Interviewer: The target is a polymer-forming cytoskeletal protein from Alphaproteobacteria, and the site spans several strands and their neighboring loops.

Its sequence is: MARPPFPPTPNAPPAPGGARPGAPGAAVAKKENDRRTLVVGRGISVQGTIQDAERLVVEGTVESSLINASELQIAQGGVFKGEVEVEDAELAGTIDGTLTVRGSLTIRSTGRLLGKAKCRRLKVEDGGQVTGQLEMITTPAAPAAAPATPPRPAAE

The starting antibody Fv is: VH: DVKLVESGGGLVKLGGSLKLSCAASGFIFRIYIMSWVRQTPEKRLELVATIYGIGGDTYHPDTMKGRFTISRDNAKNTLYLQMSSLKSEDTALYYCARALGIRLRELDYWGQGTTLTVSS VL: DVVMTQTPLSLPVSLGDPASISCRSSQSLVDDFGYTYLHWYLQKPGQSPKLLIYKGSKRDSGVPDKFSGSGSGTDFTLKISRVEAEDQGVYFCSQTLDENITFGGGTKLEIK

Backbone model:
């Protein structure tokens, strides 16, 4: 079973702290963006290692060894070369290499997937291109006696 | 702080046209999926349109197709809704909303809305 | 289209009492891999909607732990362990399984 990499929590502050009892009801400010986001802007070229990003947005060029993140977006004109593993991906540019998407892969109308990809769900908009090998991730056959759904973790 | 400010609402005759705007600040607008959601006088919430953050693809429910067009100008951090052939049922409070996840699209921030009234 | 049915439409509750709101969908909102496409919003009087619970059970940042979401498949529940005056408003469930995001009809929670 694939799981988002962050059990958000599961701490009372799991990641960021959970709300505590007794806080006045009005006022816990909503955090605008809890996710560590890296945007490689148009015209920027990065060659190397990216660690600890939850969201990676490629408008320029990235060439890297294996990257782990939660979300990958490759904008039109953006190029990613190398290996990446994410929960969800959206491609309007080009990825050349190996992409593992534990959840949903969407290839937008300008998107190009070269090389290899694995995903659990695939959407290809009219105009999107897949060249090379695509494999759908499937859950192993459930044992006859196994529960239909694994127990969920306690509240985060 | 994330800020979404809708504008452009008003009173419009049946069959008329109007363009709504939503000014965004406090986040990197161009990378977020954005939606228009309306609240009818009966307080029901309805999706009007979605525009994806990269690639520019859009989605309009069947009841909105051909009459409403979502667009964005990423250089101006502005979301738009062009509406035409307005009907009385289009009278509503129109919200600009930001989607947090690219798959789950939970709407994590909503503006205060701008009111459209369609009169005969 | 995925139809969302919310009950009750009106929920008067005494201060300090628990509250429970039901949301049913016309098709499963849990995919084969356990992802849940059900979210809850609260619209307080005079305000826009705000995200409360996402993925069926995850509280948004800053949401008190008295709010809990549960359920699977087509049946989902939002519970409030102890209702306070600030919890008044209209609660909406919403699904994002497909591109046509749809909402339940809302539950108005009021202190009686």
């Amino acid at each position: 079973m694939a799981r988002p990499p962050f059990p958000p929590t599961p701490n009372a502050p799991p990641a960021p702290g959970g709300a505590r009892p007794g806080a006045p009801g009005a006022a816990v400010a909503k955090k605008e963006n809890d996710r560590r986001t890296l945007v490689v802007g148009r015209g920027i070229s990065v060659q190397g290692t990216i660690q600890d990003a939850e969201r990676l947005v490629v408008e320029g060029t990235v060439e890297s060894s294996l990257i782990n993140a939660s979300e990958l977006q490759i904008a039109q004109g953006g190029v990613f070369k190398g290996e990446v593993e994410v929960e969800d991906a959206e491609l309007a540019g080009t990825i050349d290499g190996t992409l593992t998407v534990r959840g949903s892969l969407t290839i937008r109308s300008t998107g190009r997937l070269l090389g290899k990809a694995k995903c659990r769900r695939l959407k290809v908009e009219d105009g999107g291109q897949v060249t090379g090998q695509l494999e759908m991730i499937t859950t192993p056959a459930a044992p006859a006696a196994a529960p239909a759904t694994p127990p969920r973790p306690a509240a985060e | 702080d994330v800020k979404l400010v809708e504008s452009g609402g008003g009173l419009v005759k049946l069959g008329g046209s109007l363009k709504l705007s939503c000014a965004a600040s406090g986040f990197i607008f161009r990378i977020y999926i954005m939606s228009w959601v309306r609240q009818t006088p009966e307080k029901r919430l309805e999706l009007v349109a979605t525009i994806y953050g990269i690639g520019g693809d859009t989605y309009h429910p069947d009841t909105m197709k051909g009459r409403f067009t979502i667009s964005r100008d990423n250089a101006k951090n502005t979301l738009y809704l062009q509406m035409s052939s307005l009907k009385s049922e289009d009278t509503a409070l129109y919200y600009c909303a930001r989607a947090l996840g690219i798959r789950l699209r939970e709407l994590d921030y909503w503006g205060q809305g701008t009111t459209l009234t369609v009169s005969s | 289209d995925v139809v969302m049915t919310q009950t009750p439409l009106s929920l008067p509750v005494s201060l300090g009492d628990p509250a429970s709101i039901s949301c049913r969908s016309s098709q499963s909102l849990v995919d084969d891999f356990g992802y849940t496409y059900l979210h809850w919003y609260l619209q307080k009087p005079g305000q826009s909607p705000k995200l409360l619970i996402y993925k069926g059970s995850k509280r948004d940042s800053g949401v008190p732990d008295k709010f809990s979401g549960s359920g699977s498949g087509t049946d989902f529940t939002l519970k409030i362990s102890r209702v306070e005056a600030e919890d008044q408003g209209v609660y909406f469930c919403s699904q994002t399984l497909d591109e046509n995001i749809t909402f339940g009809g809302g539950t108005k929670l009021e202190i009686k």

How should we read the comparisons?

Designer: All structures and binding effects here are computed predictions, with no laboratory measurement behind them. Each mutant faces the incumbent, the best design so far. Numbering is sequential along each chain. Antibody residues are marked heavy or light, and unmarked ones are the target's.

Interviewer: What does heavy G101->S + light E99->D do?

Designer: The glycine grazes E71, while the glutamate forms a salt bridge with K123 near the like-charged E125. The mutant ranks better and becomes the incumbent. In a shifted pose, serine brushes R35 and E71, and aspartate keeps the bridge. A shorter acid may fit better, but either replacement could be responsible.

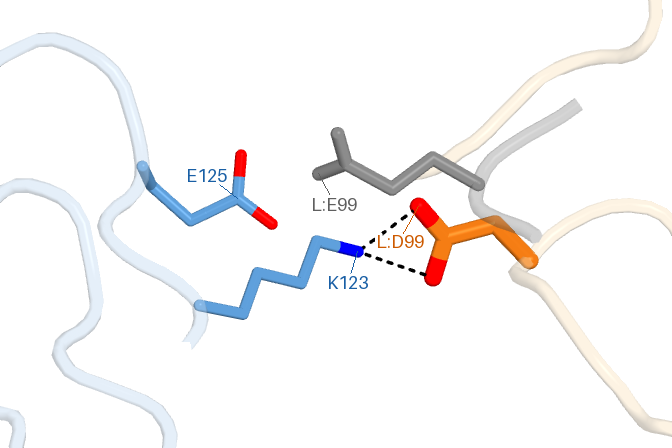
Light E99->D beside K123 and E125, with the old side chain gray, the new one orange and target residues blue. These views use one predicted model apiece and draw its polar contacts as dashes; the text goes by what most predictions agree on, which may be fewer bonds.

Interviewer: And heavy D108->L + light L97->Q?

Designer: The originals make backbone hydrogen bonds to K30 and R121, respectively. Predicted affinity falls. Glutamine keeps the R121 bond, but leucine loses K30 and only skims N33, so it may suit this polar loop poorly.

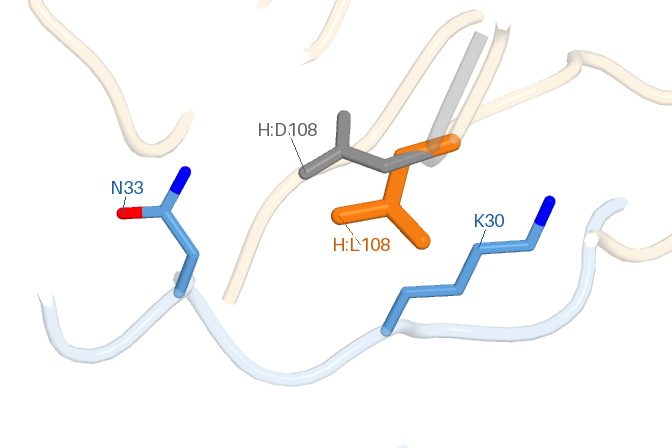
Heavy D108->L with K30 and N33.

Interviewer: What about heavy I54->L + light D60->F?

Designer: The isoleucine rests against Q73, I74, A75, E90 and A92, and the aspartate pairs with K30. This one ranks worse. Leucine retains Q73 and A75 and gains a backbone hydrogen bond with Q76, while phenylalanine lies against N33. Trading a salt bridge for a ring among polar residues may be costly.

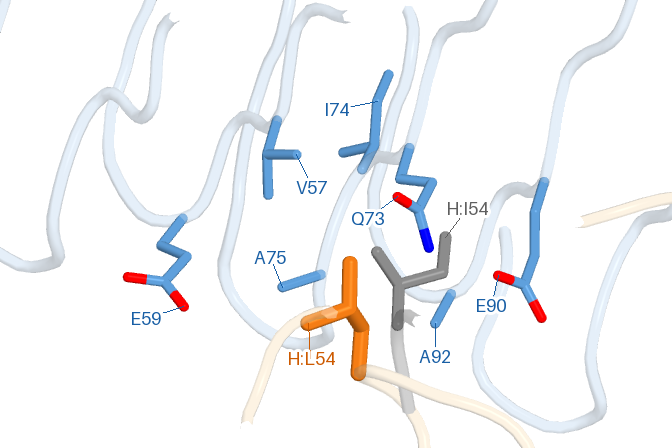
Heavy I54->L with Q73, I74, A75, E90 and A92.

Interviewer: How does heavy L100->E + heavy D108->Q fare?

Designer: The old residues bond through their backbones to R35 and K30, respectively. The ranking is about level, so the incumbent stays. Glutamate keeps the R35 bond and adds a salt bridge there, while glutamine exchanges K30 for a hydrogen bond to N33. Gains and losses may cancel.

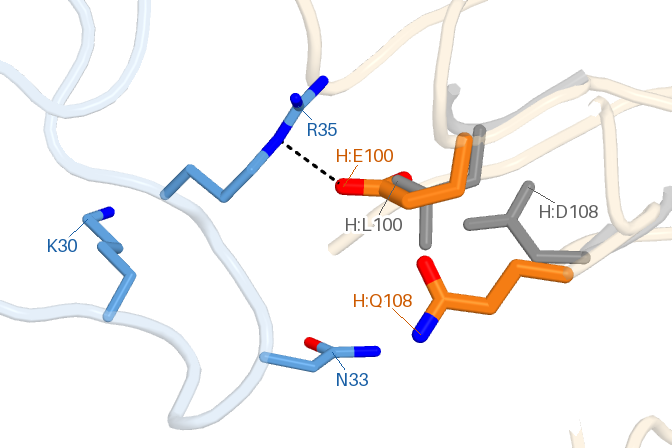
Heavy L100->E + heavy D108->Q with K30, N33 and R35.

Interviewer: And heavy I54->T + heavy G55->P?

Designer: The isoleucine covers the patch around Q73 and A75, and the glycine lightly touches Q76, A92 and T110. The pair ranks worse. Both new residues make only glancing contact, heavy Y32 loses its hydrogen bond to R55, and heavy I102 leaves Q73. Threonine may be too small and polar, or proline may distort the loop.

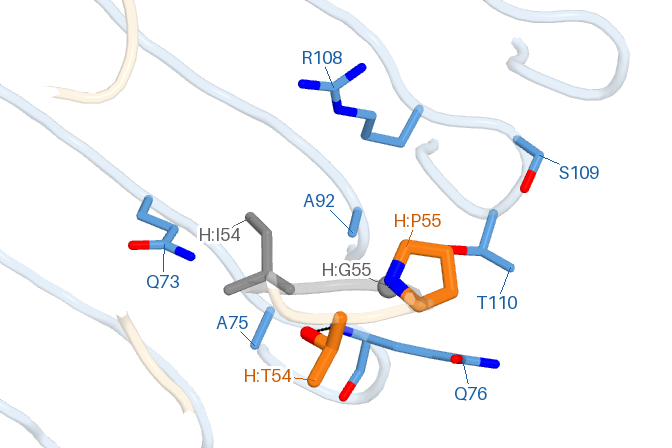
Heavy I54->T + heavy G55->P with Q73, A75, Q76 and A92.

Interviewer: What happens with heavy Y52->R + heavy D57->A?

Designer: Both originals lean on R108, and the aspartate also hydrogen-bonds to the backbone and side chain of S109. Predicted affinity falls sharply. Arginine reaches E90 but puts positive charge beside R108, and alanine loses the S109 bonds. Light D99 also loses its K123 bridge. Repulsion and lost anchoring could both contribute.

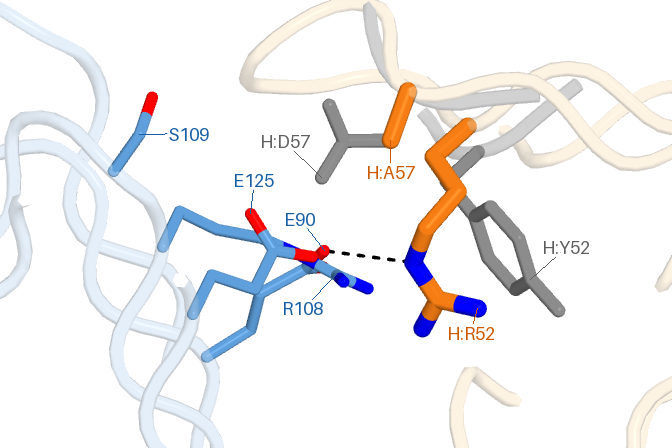
Heavy Y52->R + heavy D57->A with E90, R108, S109 and E125.

Interviewer: What about heavy I54->L + light D60->A?

Designer: Again, the isoleucine sits on the Q73 patch and the aspartate pairs with K30. Predicted affinity is essentially unchanged, and the incumbent remains. Leucine contacts V57, Q73 and A75 and bonds to Q76, while alanine finds no lasting partner. Only light position 60 differs from the earlier heavy I54->L mutant, which suggests that phenylalanine itself was the burden there.

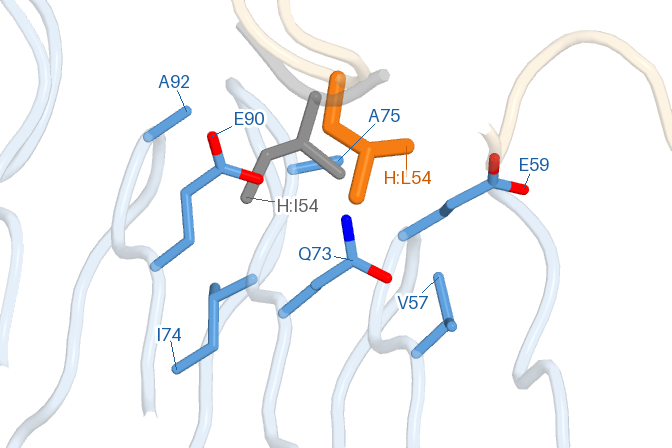
Heavy I54->L with V57, Q73 and A75.

Interviewer: And heavy Y109->W + light D99->Y?

Designer: The heavy tyrosine lies against K30, and the aspartate bridges to K123. This mutant ranks far worse. Tryptophan still meets K30, while the new tyrosine hydrogen-bonds to K123 and E125. Neutral bonds may substitute poorly for the charge pair, though tryptophan's bulk could also matter.

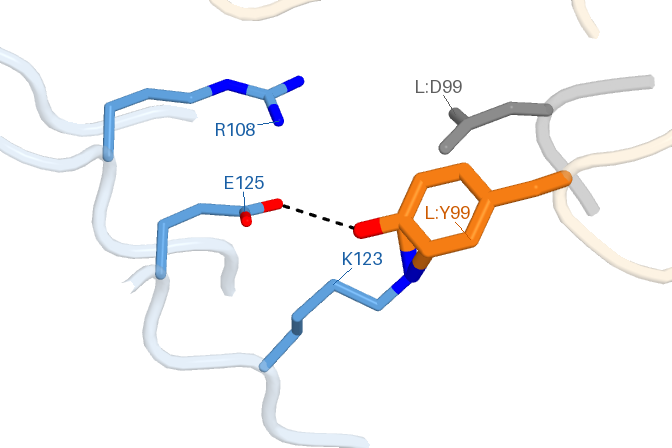
Light D99->Y with R108, K123 and E125.

Interviewer: How does heavy F27->H + heavy D57->Y compare?

Designer: The phenylalanine grazes E32, and the aspartate holds R108 and S109. Predicted affinity falls steeply. Histidine likewise grazes E32, while tyrosine keeps R108 but loses S109. Heavy Y32 also loses its R55 bond. As with alanine, the missing S109 bonds are a plausible cause.

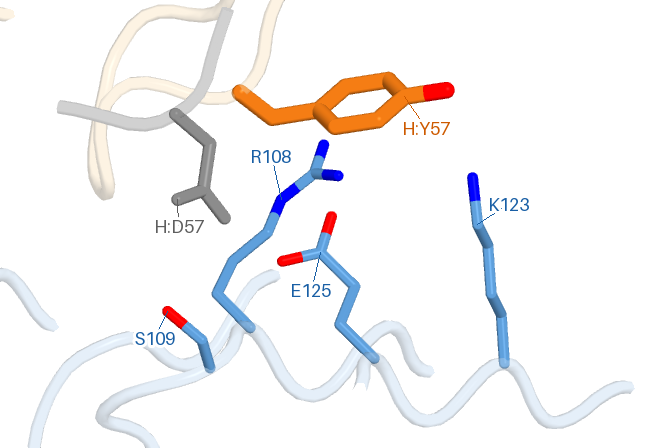
Heavy D57->Y with R108, S109, K123 and E125.

Interviewer: What about heavy I54->L + light V30->T?

Designer: The isoleucine occupies the Q73 patch, and the valine has no stable target contact. The mutant ranks better, so both replacements enter the incumbent. Leucine again meets Q73 and A75 and bonds backbone to backbone with Q76, while threonine stays unengaged. That bond also appears in mutants that do not improve, so the contacts alone cannot explain the gain.

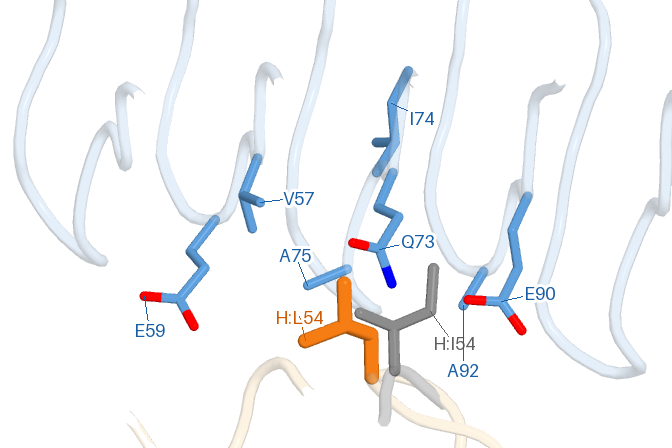
Heavy I54->L with Q73, A75, E90 and A92.

Interviewer: And heavy L100->R + heavy R103->Y?

Designer: The leucine rests on N33 and R35, with a backbone bond to R35. The arginine lies against D88 and hydrogen-bonds to S104, near the positive R121. The result ranks far worse. The new arginine keeps only the backbone bond, while tyrosine contacts D88 and S104 but bonds to R121 instead. Lost leucine packing or lost positive charge beside D88 may be responsible.

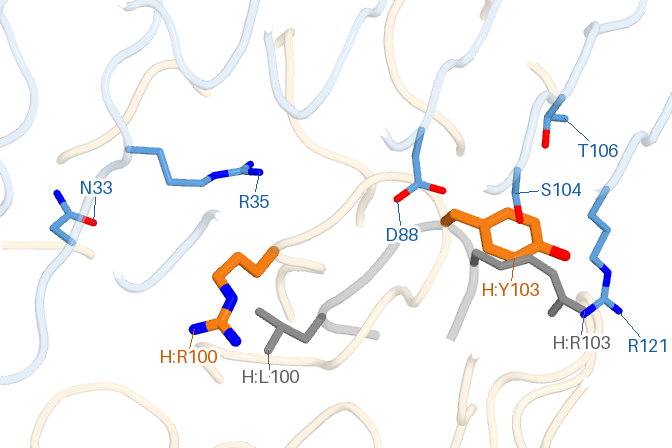
Heavy L100->R + heavy R103->Y with N33, R35, D88, S104 and R121.

Interviewer: What does heavy G55->M + heavy R103->H do?

Designer: The glycine just reaches A92, and the arginine engages D88 and S104. There is a large fall in predicted affinity. Histidine keeps those partners but is mostly uncharged. Methionine settles on A92 and R108, while heavy Y52 and heavy D57 lose their packing against R108, although the latter gains a salt bridge to it. Crowding or lost charge could explain the fall.

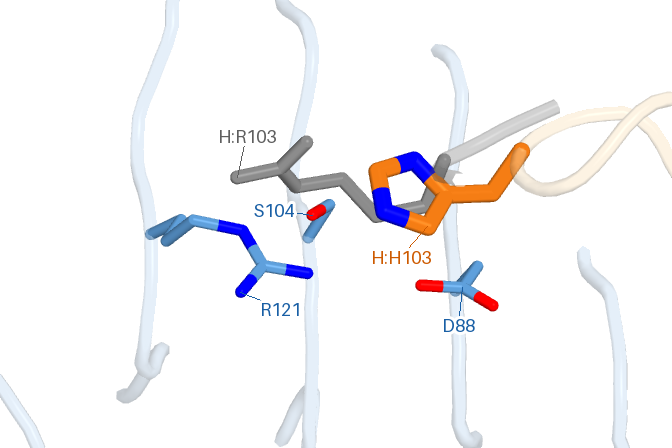
Heavy R103->H with D88, S104 and R121.

Interviewer: How about heavy G53->R + light D31->T?

Designer: The glycine skims E90, and the aspartate has no steady partner. This ranks far worse. The mutant cannot be placed reliably on the target, so its contacts are unknown. Arginine may simply lack room where glycine fits.

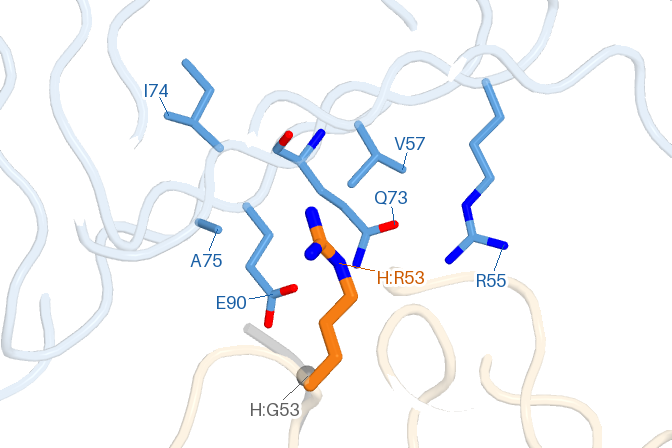
Heavy G53->R laid onto the incumbent's pose, with R55, V57, Q73 and E90.

Interviewer: And heavy Y52->W + heavy D108->R?

Designer: The tyrosine leans on R108, and the aspartate now only brushes N33. Predicted affinity falls a long way. Yet tryptophan keeps R108, arginine forms a salt bridge with D34, and heavy D57 gains one with R108. These contacts do not explain the loss, though the larger side chains may force a poorer pose.

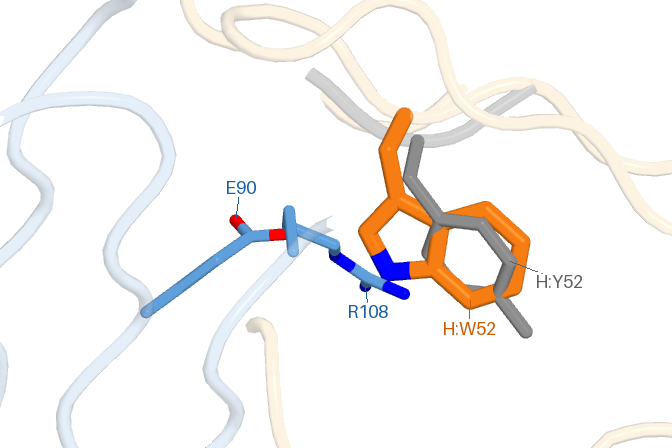
Heavy Y52->W with E90 and R108, the old binder laid onto the new pose.

Interviewer: What happens with light D31->G + light Y35->I?

Designer: The aspartate makes no lasting contact, while the tyrosine hydrogen-bonds to E87 and rests on G103. The mutant ranks worse. Glycine stays unengaged, and isoleucine scarcely reaches E87. Losing tyrosine's hydroxyl and reach is a likely cause, though glycine might also loosen the loop.

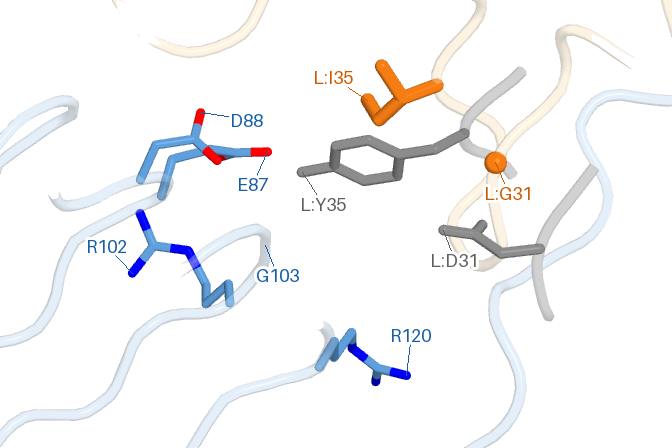
Light D31->G + light Y35->I with E87, R102 and G103.

Interviewer: Which design is best overall?

Designer: The one carrying heavy I54->L + heavy G101->S + light V30->T + light E99->D. It ranks far better than the start, and its interface is predicted with confidence.

Its sequence is: VH: DVKLVESGGGLVKLGGSLKLSCAASGFIFRIYIMSWVRQTPEKRLELVATIYGLGGDTYHPDTMKGRFTISRDNAKNTLYLQMSSLKSEDTALYYCARALSIRLRELDYWGQGTTLTVSS VL: DVVMTQTPLSLPVSLGDPASISCRSSQSLTDDFGYTYLHWYLQKPGQSPKLLIYKGSKRDSGVPDKFSGSGSGTDFTLKISRVEAEDQGVYFCSQTLDDNITFGGGTKLEIK

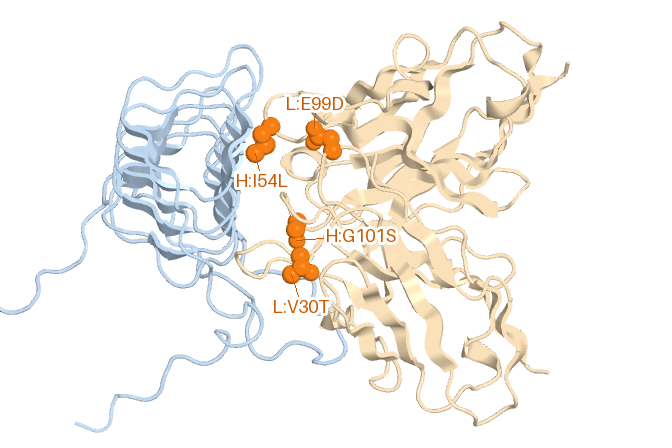
The final complex, with the target pale blue, the binder pale orange and side chains that differ from the start as orange spheres.

Interviewer: So what does this target want from a binder?

Designer: The predictions favor aliphatic side chains on the strands and their edges: heavy I31 on R55 and V57, heavy L54 on Q73 and A75, and heavy I102 among E71, Q73, D88 and A89. Heavy L100 similarly covers the loop at N33 and R35. Around these, they favor short acids at heavy 57 for S109 and light 99 for K123, arginines at heavy 30 for E59 and heavy 103 for D88 and S104, and tyrosines at heavy 52 for R108 and light 35 for E87.

They disfavor replacing the glycines at heavy 53 and 55 with bulky or rigid residues, exchanging those short acids for aromatics, and placing phenylalanine at light 60. An extra salt bridge does not guarantee higher predicted affinity. Because the replacements come in pairs and some contact positions are never varied, most of these individual preferences remain inferences.